This page follows a nanobody (VHH) modelled against a stress-response A/B barrel domain-containing protein from Nyssaceae. Every structure and every binding effect described here is computed; none has been measured.

Target sequence: MGRYRHILLLKFKDGVNVDESVKTLEKQAKENESIVSVEVECGQDITTPEVLRHGFTHIFMMTFNTTKDFSAYRSHPKNIKHSPTFSVAIADALTFNYEAVTVI
Starting nanobody: QVQLVESGGALVQPGGSLRLSCAASGFTGDLLLMRWYRQAPGKEREWVAGMLSSIGFLSYEDSVKGRFTISRDDARNTVYLQMNSLKPEDTAVYYCNVRQGRDYWGQGTQVTVSS

Folding the sequences together gives this model.
């Protein structure tokens, strides 16, 4: 059985401090993985020069068994309790969906 | 041809409800970052609500929290704003925004809350 993955990359506007808002989003995304069989991993770029990552800095990676599980996770509303300015601080977002392949 | 078309704006009395729709066409794939803005006469356009669809993240401006609900219909590429307990200060032209590589805007729909 293949593993399905959803990648979300985020780019933020220049000059906006989003650290606390991002931590809140990461926590909410992780806490909600128990709603369905979805695993959530979060991260920030550590080494890639800006020009090569096109300004994207943060990643959410979700692993799921079926597209139905991902649809259920995505459809469950996650209301962020902290500042609404986070939503306006996002300059761009990029997604990628794939079935993982193990290469030996 | 990418297009956003808002509808559902009307004249309502204070305490009333409205549901706004934003129909999206011409986009490749799912809508990712969807927002509602509003602009009252003589004021700057202000953010009202937002959705990051990948993880179902919802956020609201404080003055509408608990009264307004953003949602979507993936099958129809349509974003909604359910507005309850409407107040005169909610009177504005409401705009749909999708950010996906760049900002896309609709032409707006007028909401008027008045006796």
């Amino acid at each position: 059985m293949g593993r399905y993955r959803h990648i979300l990359l985020l780019k933020f506007k220049d000059g906006v401090n989003v650290d606390e808002s991002v931590k809140t989003l990461e926590k909410q995304a992780k806490e909600n993985e128990s709603i369905v069989s979805v695993e959530v991993e979060c991260g920030q770029d550590i080494t890639t020069p800006e020009v090569l990552r096109h300004g994207f800095t943060h990643i959410f990676m979700m692993t799921f068994n079926t597209t139905k599980d991902f649809s259920a996770y995505r459809s469950h509303p996650k209301n962020i309790k902290h500042s609404p300015t986070f939503s306006v601080a996002i300059a761009d977002a990029l997604t990628f969906n794939y079935e993982a392949v193990t290469v030996i | 041809q990418v297009q956003l078309v808002e509808s559902g704006g009307a004249l309502v009395q204070p305490g009333g409800s409205l549901r706004l729709s934003c129909a999206a066409s011409g986009f490749t794939g799912d809508l990712l970052l969807m927002r509602w803005y509003r602009q009252a006469p003589g004021k700057e356009r202000e953010w009202v609500a937002g959705m990051l669809s990948s993880i179902g993240f919802l956020s609201y401006e404080d003055s509408v929290k608990g009264r307004f609900t953003i949602s979507r219909d993936d099958a129809r590429n349509t974003v909604y704003l359910q507005m309850n307990s409407l107040k005169p200060e909610d009177t504005a032209v409401y705009y749909c925004n999708v950010r996906q590589g760049r900002d896309y805007w609709g032409q707006g729909t007028q909401v008027t809350v008045s006796s």

The starting design sits on the target with all three CDRs. In CDR1, D30 forms a salt bridge with the target's R74, L32 lies against A93 and T95, L33 against I90, and the R35 side chain hydrogen-bonds to the backbone of S87 and I90. CDR2 supplies the greasy centre: L52 meets L8, I55 reaches L25, M62 and Y73, and F57 covers L25, I80 and F86. Beside them, S54 hydrogen-bonds to the target's H6. In CDR3, R99 bonds to the backbone of I90 and A91 but lies near K13, a like charge. This design is the first incumbent.

Should the binder carry L33F + G50D + L52H + S59N, its affinity for the target is predicted to fall sharply. L33 in CDR1 rests on the target's I90, and L52 in CDR2 on L8; G50 and S59, also CDR2, only graze S87. With all four mutations the model finds no reliable placement, so there are no new contacts to read. One likely factor is the polar histidine replacing a leucine beside L8, though the four are not separated. The incumbent stays.

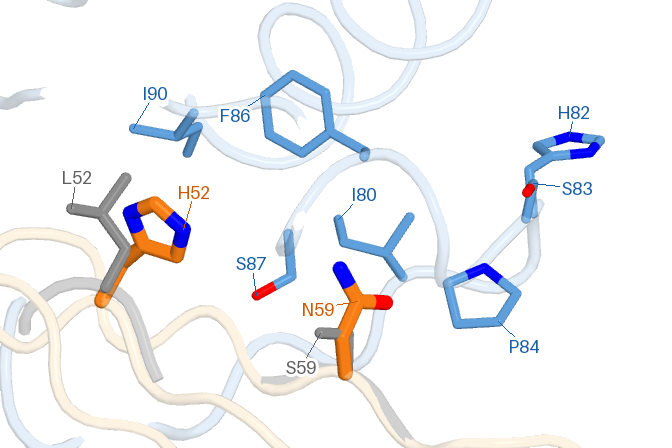
L52H and S59N with target residues I80, H82, S83, P84, F86, S87 and I90; old side chains are gray, new ones orange and the target blue, with the variant laid onto the earlier design's pose. Only one of the repeated predictions is pictured each time, with dashes for its possible hydrogen bonds; the discussion ignores those that don't recur across predictions.

In silico, F57M + R99H should raise affinity for the target, by a plain margin. In CDR2, M57 still covers the target's L25 and F86 but trades I80 for Q28. In CDR3, H99 keeps a side-chain bond to the backbone of A91 and adds a hydrogen bond to D92, while I55 loses Y73 and its backbone bond to K78. Relief of the R99–K13 repulsion may contribute, but neither mutation is tested alone. This variant becomes the incumbent.

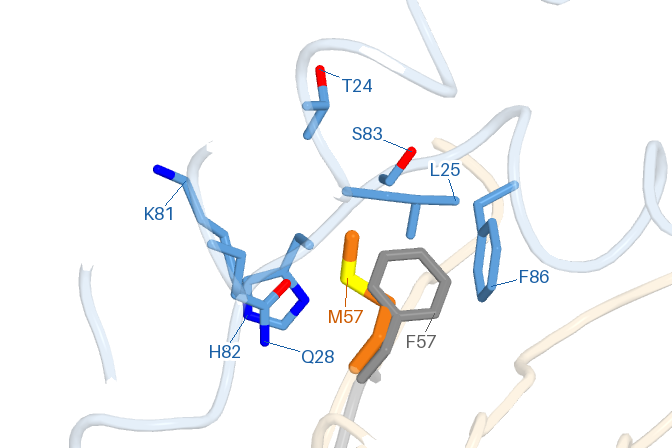
F57M with target residues T24, L25, Q28, K81, H82, S83 and F86.

As for L32A + G56L + L58F + S59N, the binder ends up binding far worse by prediction. In CDR1, A32 scarcely reaches the target's A93 and T95, which L32 had covered. In CDR2, L56 gains N32, Y73 and H76, F58 swaps a backbone pairing with H82 for packing on P77 and K78, and N59 trades a bond to the S83 backbone for one to S87. The lost bulk at position 32 may matter, but the new contacts leave the size of the drop unexplained. The incumbent is unchanged.

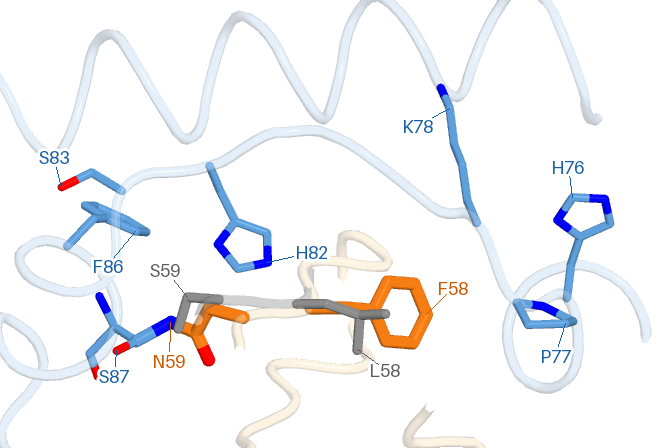
S59N and L58F with target residues H76, P77, K78, H82, S83, F86 and S87.

In the G50S + S59E variant, the predicted interaction with the target is preserved, at about the incumbent's level. Both positions are in CDR2. S50 gains a hydrogen bond to the target's S87, where G50 had only brushed it. E59 gives up the S83 backbone for S87 and the backbone of F86 and S87, and packs on T85 and F86. Framework W47 loses S87, which may offset part of the gain. The incumbent carries forward without these mutations.

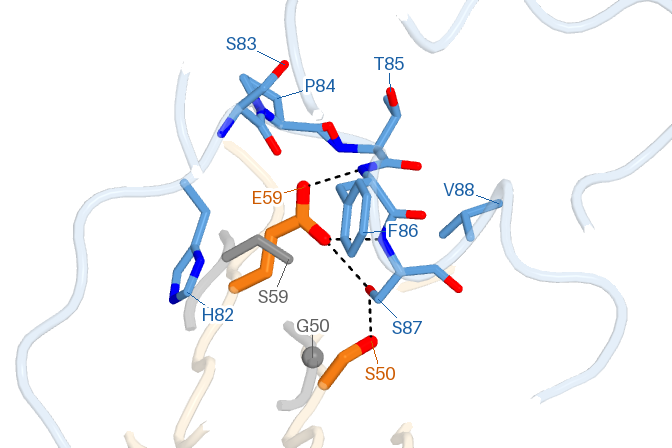
S59E and G50S with target residues H82, S83, P84, T85, F86, S87 and V88.

Against the incumbent, the D30E + S59E variant ties on predicted affinity. In CDR1, E30 keeps the salt bridge with the target's R74, as expected when one acid replaces another. In CDR2, E59 again reaches S87, the F86 and S87 backbone, and the surfaces of T85 and F86. Elsewhere W47 gains T85, while L32 loses T95 and S54 loses its packing on H6. The incumbent still stands.

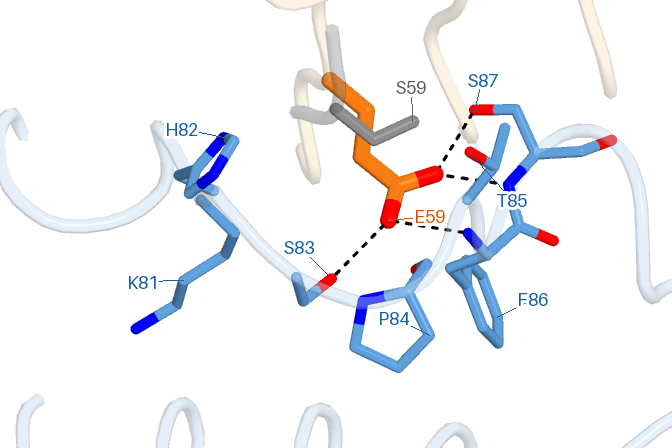
S59E with target residues K81, H82, S83, P84, T85, F86 and S87.

Predicted binding to the target, given L32F + L33E + L58Y + G101Q, drops steeply. In the incumbent, the CDR1 leucines L32 and L33 cover the target's A93, T95 and I90, L58 in CDR2 pairs backbone to backbone with H82, and G101 in CDR3 lies lightly by D92. The variant has no dependable docked arrangement. A charged glutamate in place of the leucine facing I90 is a plausible contributor, not an isolated cause. Nothing is carried forward.

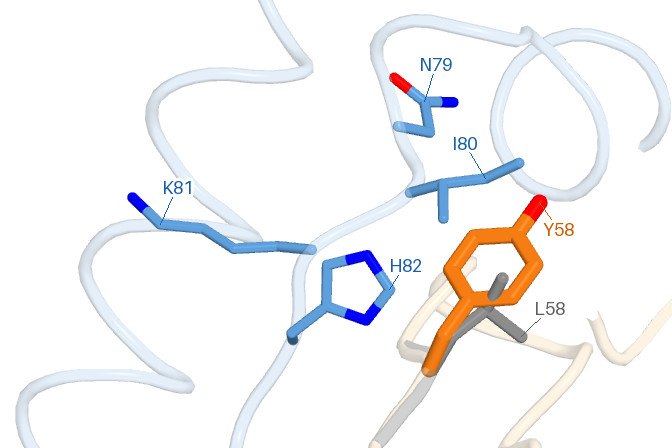
L58Y with target residues N79, I80, K81 and H82, the variant laid onto the earlier design's pose.

Should the binder carry D30E + G50S + S53T + S59E, its affinity for the target is predicted to rise plainly. E30 holds the salt bridge with the target's R74, and S50 bonds to S87. E59 bonds to S87 and its backbone and packs on H82 and F86. T53, in CDR2, touches R74 as lightly as S53 did. I55 gains L8, while W47 loses S87. The added polar contacts around S87 may help, but similar ones appeared in the tied variants, so the credit belongs to the combination. This is the new incumbent.

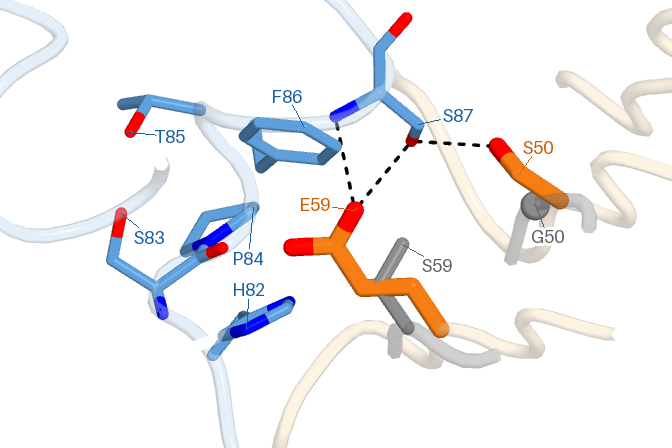
S59E and G50S with target residues H82, S83, P84, T85, F86 and S87.

In silico, L58I + H99K should lower affinity for the target by a wide margin. In CDR2, I58 actually gains packing on the target's P77 and N79 and backbone pairing with K78 and I80. In CDR3, K99 keeps the bond to the A91 backbone but loses H99's hydrogen bond and packing on D92. That loss may count, yet the contacts do not account for so large a fall. The incumbent remains.

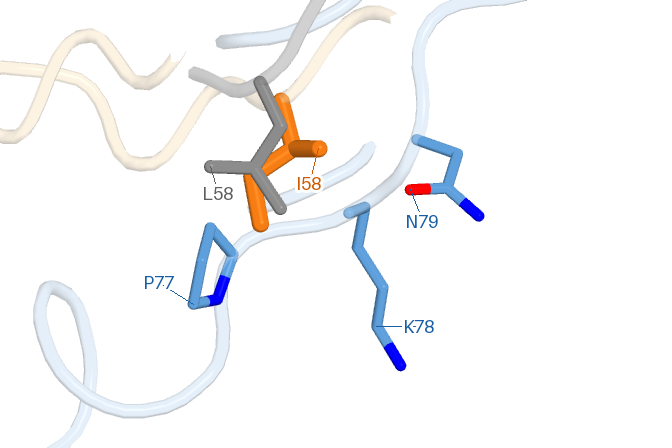
L58I with target residues P77, K78 and N79.

As for T53S + S54R + L58P + G101H, the binder ends up binding far worse by prediction. S54 in CDR2 hydrogen-bonds to the target's H6 and packs on H6 and L8; T53 and L58 touch R74, K78 and I80 only lightly, as does G101 in CDR3 with D92. The modelled complex loses any trustworthy geometry. Arginine's length and charge probably suit the small space at S54 badly, although four mutations share the result. The incumbent is kept.

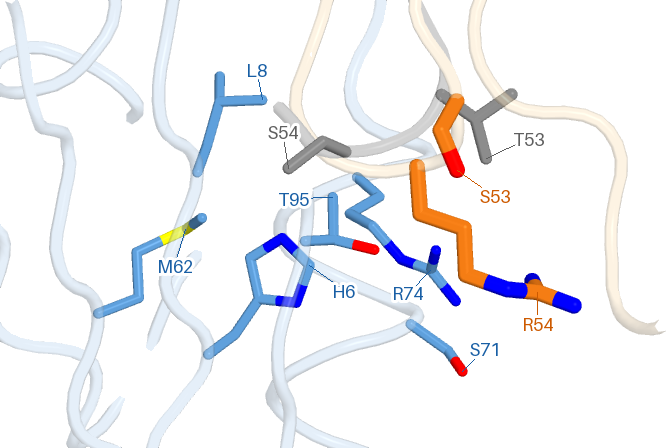
S54R and T53S with target residues H6, L8, M62, S71, R74 and T95, the variant laid onto the earlier design's pose.

In the E30D + L32E variant, the predicted interaction with the target is weakened, plainly but not drastically. Both positions are in CDR1. D30 keeps the salt bridge with the target's R74, while E32 still packs on T95 but exchanges A93 for L8. L52 gains L8 and L10, and E59 loses H82. Putting a charge where a leucine met apolar surface is the likelier cost, since the acid at 30 keeps its partner. The incumbent holds.

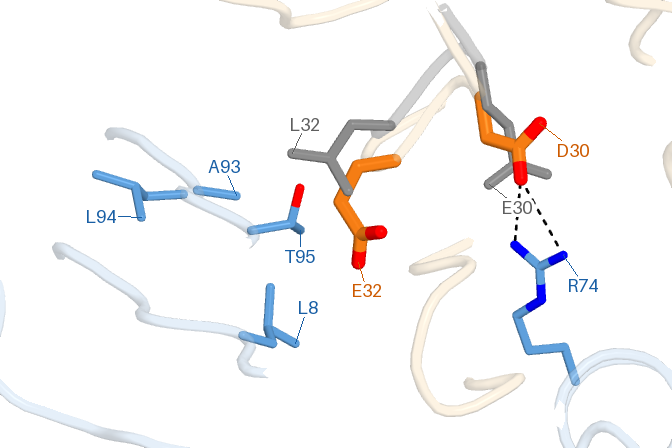
L32E and E30D with target residues L8, R74, A93, L94 and T95.

Against the incumbent, the L32D + I55V + L58D + H99E variant loses on predicted affinity, by a plain margin. The binder takes up a different pose. D32 and E99 both form salt bridges with the target's R74, and E99 also pairs with K81 and packs on T95. V55 now meets S71 instead of L8, L25 and M62, and D58 has no lasting contact. The new charge pairs may not repay the lost greasy contacts of I55. The incumbent is unaltered.

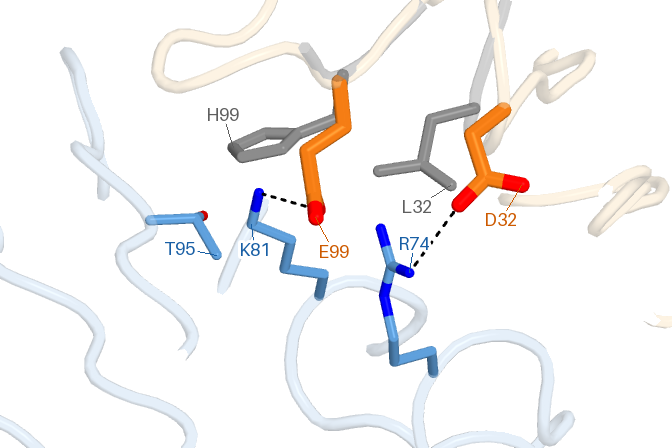
H99E and L32D with target residues R74, K81 and T95, the old binder laid onto the new pose.

Predicted binding to the target, given L33I + R35D + E59R + G101F, drops heavily. The incumbent's R35 side chain bonds to the backbone of the target's S87 and I90, E59 bonds to S87 and its backbone, L33 covers I90, and G101 sits lightly by D92. With the mutations, the binding mode can no longer be predicted with confidence. Reversing the charge at both 35 and 59 is a reasonable suspect, though not a proven one. The incumbent carries on.

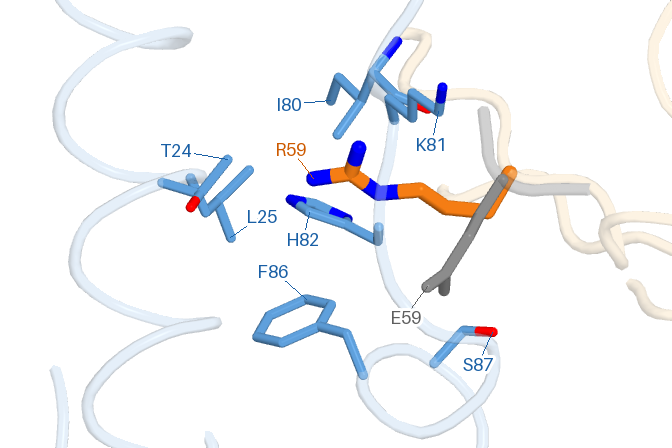
E59R with target residues T24, L25, I80, K81, H82, F86 and S87, the variant laid onto the earlier design's pose.

Should the binder carry S50D + I55L + G56V + L58V, its affinity for the target is predicted to fall plainly. All four lie in CDR2. D50 keeps the bond to the target's S87. L55 retains L8 and M62 but swaps L25 for F60, and its backbone bond moves from K78 to K81. V56 and V58 gain packing and backbone bonds, while E59 loses S87 for S83. Bulk at glycine 56 may disturb the loop, but the contact changes are mixed and do not settle the matter. The incumbent stays in place.

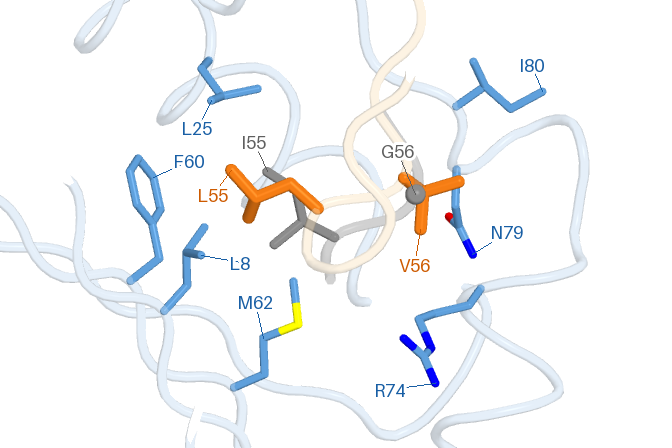
I55L and G56V with target residues L8, L25, F60, M62, R74, N79 and I80.

In silico, L52T + S54R should lower affinity for the target severely. In the incumbent's CDR2, L52 lightly touches the target's L8 and I90, and S54 bonds to H6 while packing on H6 and L8. The variant yields no placement worth interpreting. A long, charged arginine in place of the compact serine is again a likely burden, but L52T changes alongside it. The incumbent is retained.

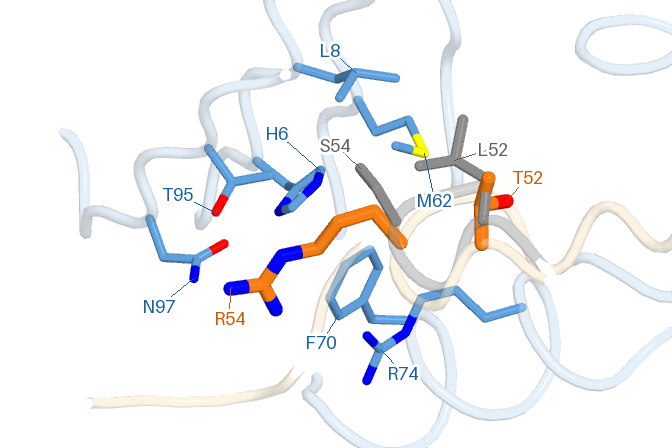
S54R and L52T with target residues H6, L8, M62, F70, R74, T95 and N97, the variant laid onto the earlier design's pose.

As for T53D + E59T, the binder ends up binding far worse by prediction. In CDR2, D53 gains a salt bridge with the target's R74. T59 still packs on H82 and F86 but loses E59's bonds to S87 and its backbone. The pose shifts, and both R35 and S50 lose their bonds at S87 too, while W47 regains packing there. Threonine is shorter than glutamate, which may explain the lost reach at 59. The incumbent continues.

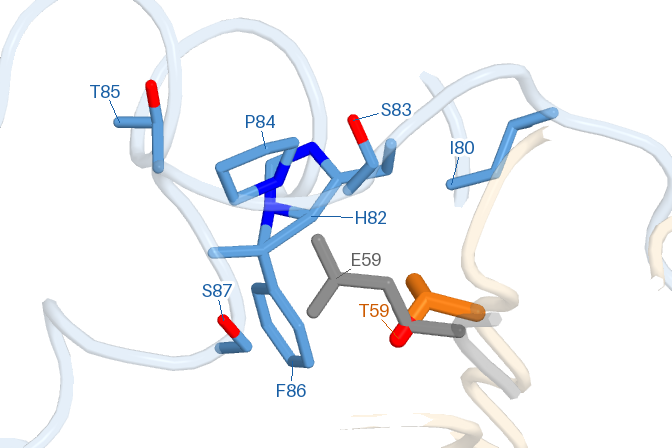
E59T with target residues I80, H82, S83, P84, T85, F86 and S87.

In the L33T + L52Q + T53S + S54E variant, the predicted interaction with the target is greatly weakened. L33 covers the target's I90, L52 lies near L8 and I90, T53 skims R74, and S54 bonds to H6. Once these change, the model cannot place the binder convincingly. Two leucines beside apolar residues become polar, a probable cost that cannot be separated from the change at S54. The incumbent does not move.

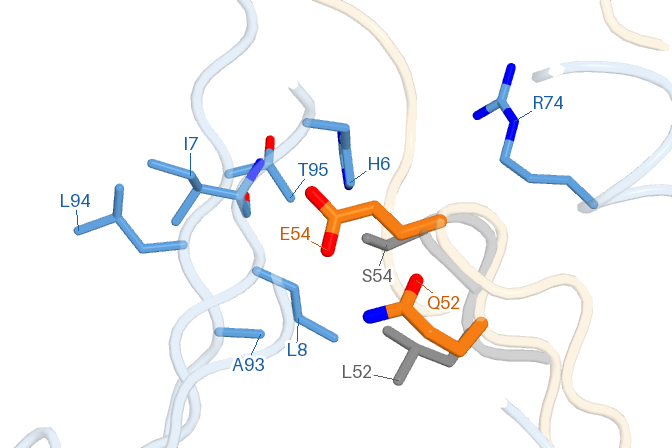
S54E and L52Q with target residues H6, I7, L8, R74, A93, L94 and T95, the variant laid onto the earlier design's pose.

The overall best is therefore the incumbent carrying D30E + G50S + S53T + F57M + S59E + R99H. It is predicted to bind far better than the start, with moderate confidence in its interface.

Final nanobody: QVQLVESGGALVQPGGSLRLSCAASGFTGELLLMRWYRQAPGKEREWVASMLTSIGMLEYEDSVKGRFTISRDDARNTVYLQMNSLKPEDTAVYYCNVHQGRDYWGQGTQVTVSS

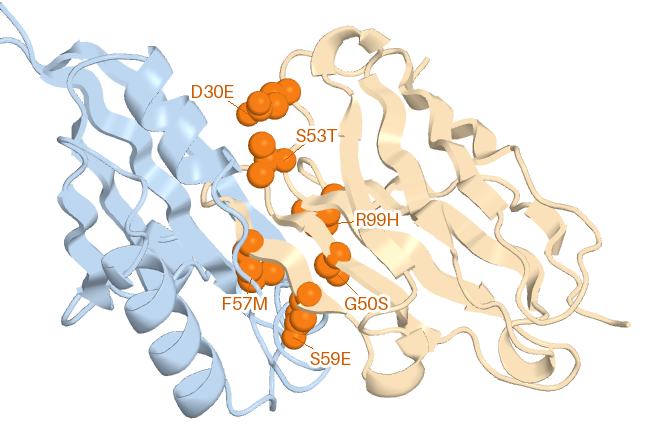
The whole final complex, target pale blue and binder pale orange, with side chains that differ from the start as orange spheres.

For this target, the predictions favor a greasy core with polar contacts around it. Leucine is the safest choice at 32, 33 and 52, facing A93 and T95, I90, and L8: every replacement tried there sits in a losing variant, though always with other mutations. Isoleucine at 55 and methionine at 57 cover the apolar patch around L25, with the doubt that F57M was tested only with R99H.

Around that core, an acid at 30 pairs with R74, and aspartate and glutamate both keep the bridge. Serine at 50 and glutamate at 59 reach S87, while arginine at 35 holds the nearby backbone; asparagine, arginine and threonine at 59 all appear in losing variants. Histidine at 99 suits A91 and D92 better than the lysine or glutamate tried, again in combinations. Serine at 54 fits beside H6 and L8, and the predictions speak against long charged side chains there. They also favor leaving G56, L58 and G101 alone, since no variant changing them improves. A new salt bridge is no guarantee: those gained at 32, 53 and 99 all came in variants predicted to bind worse.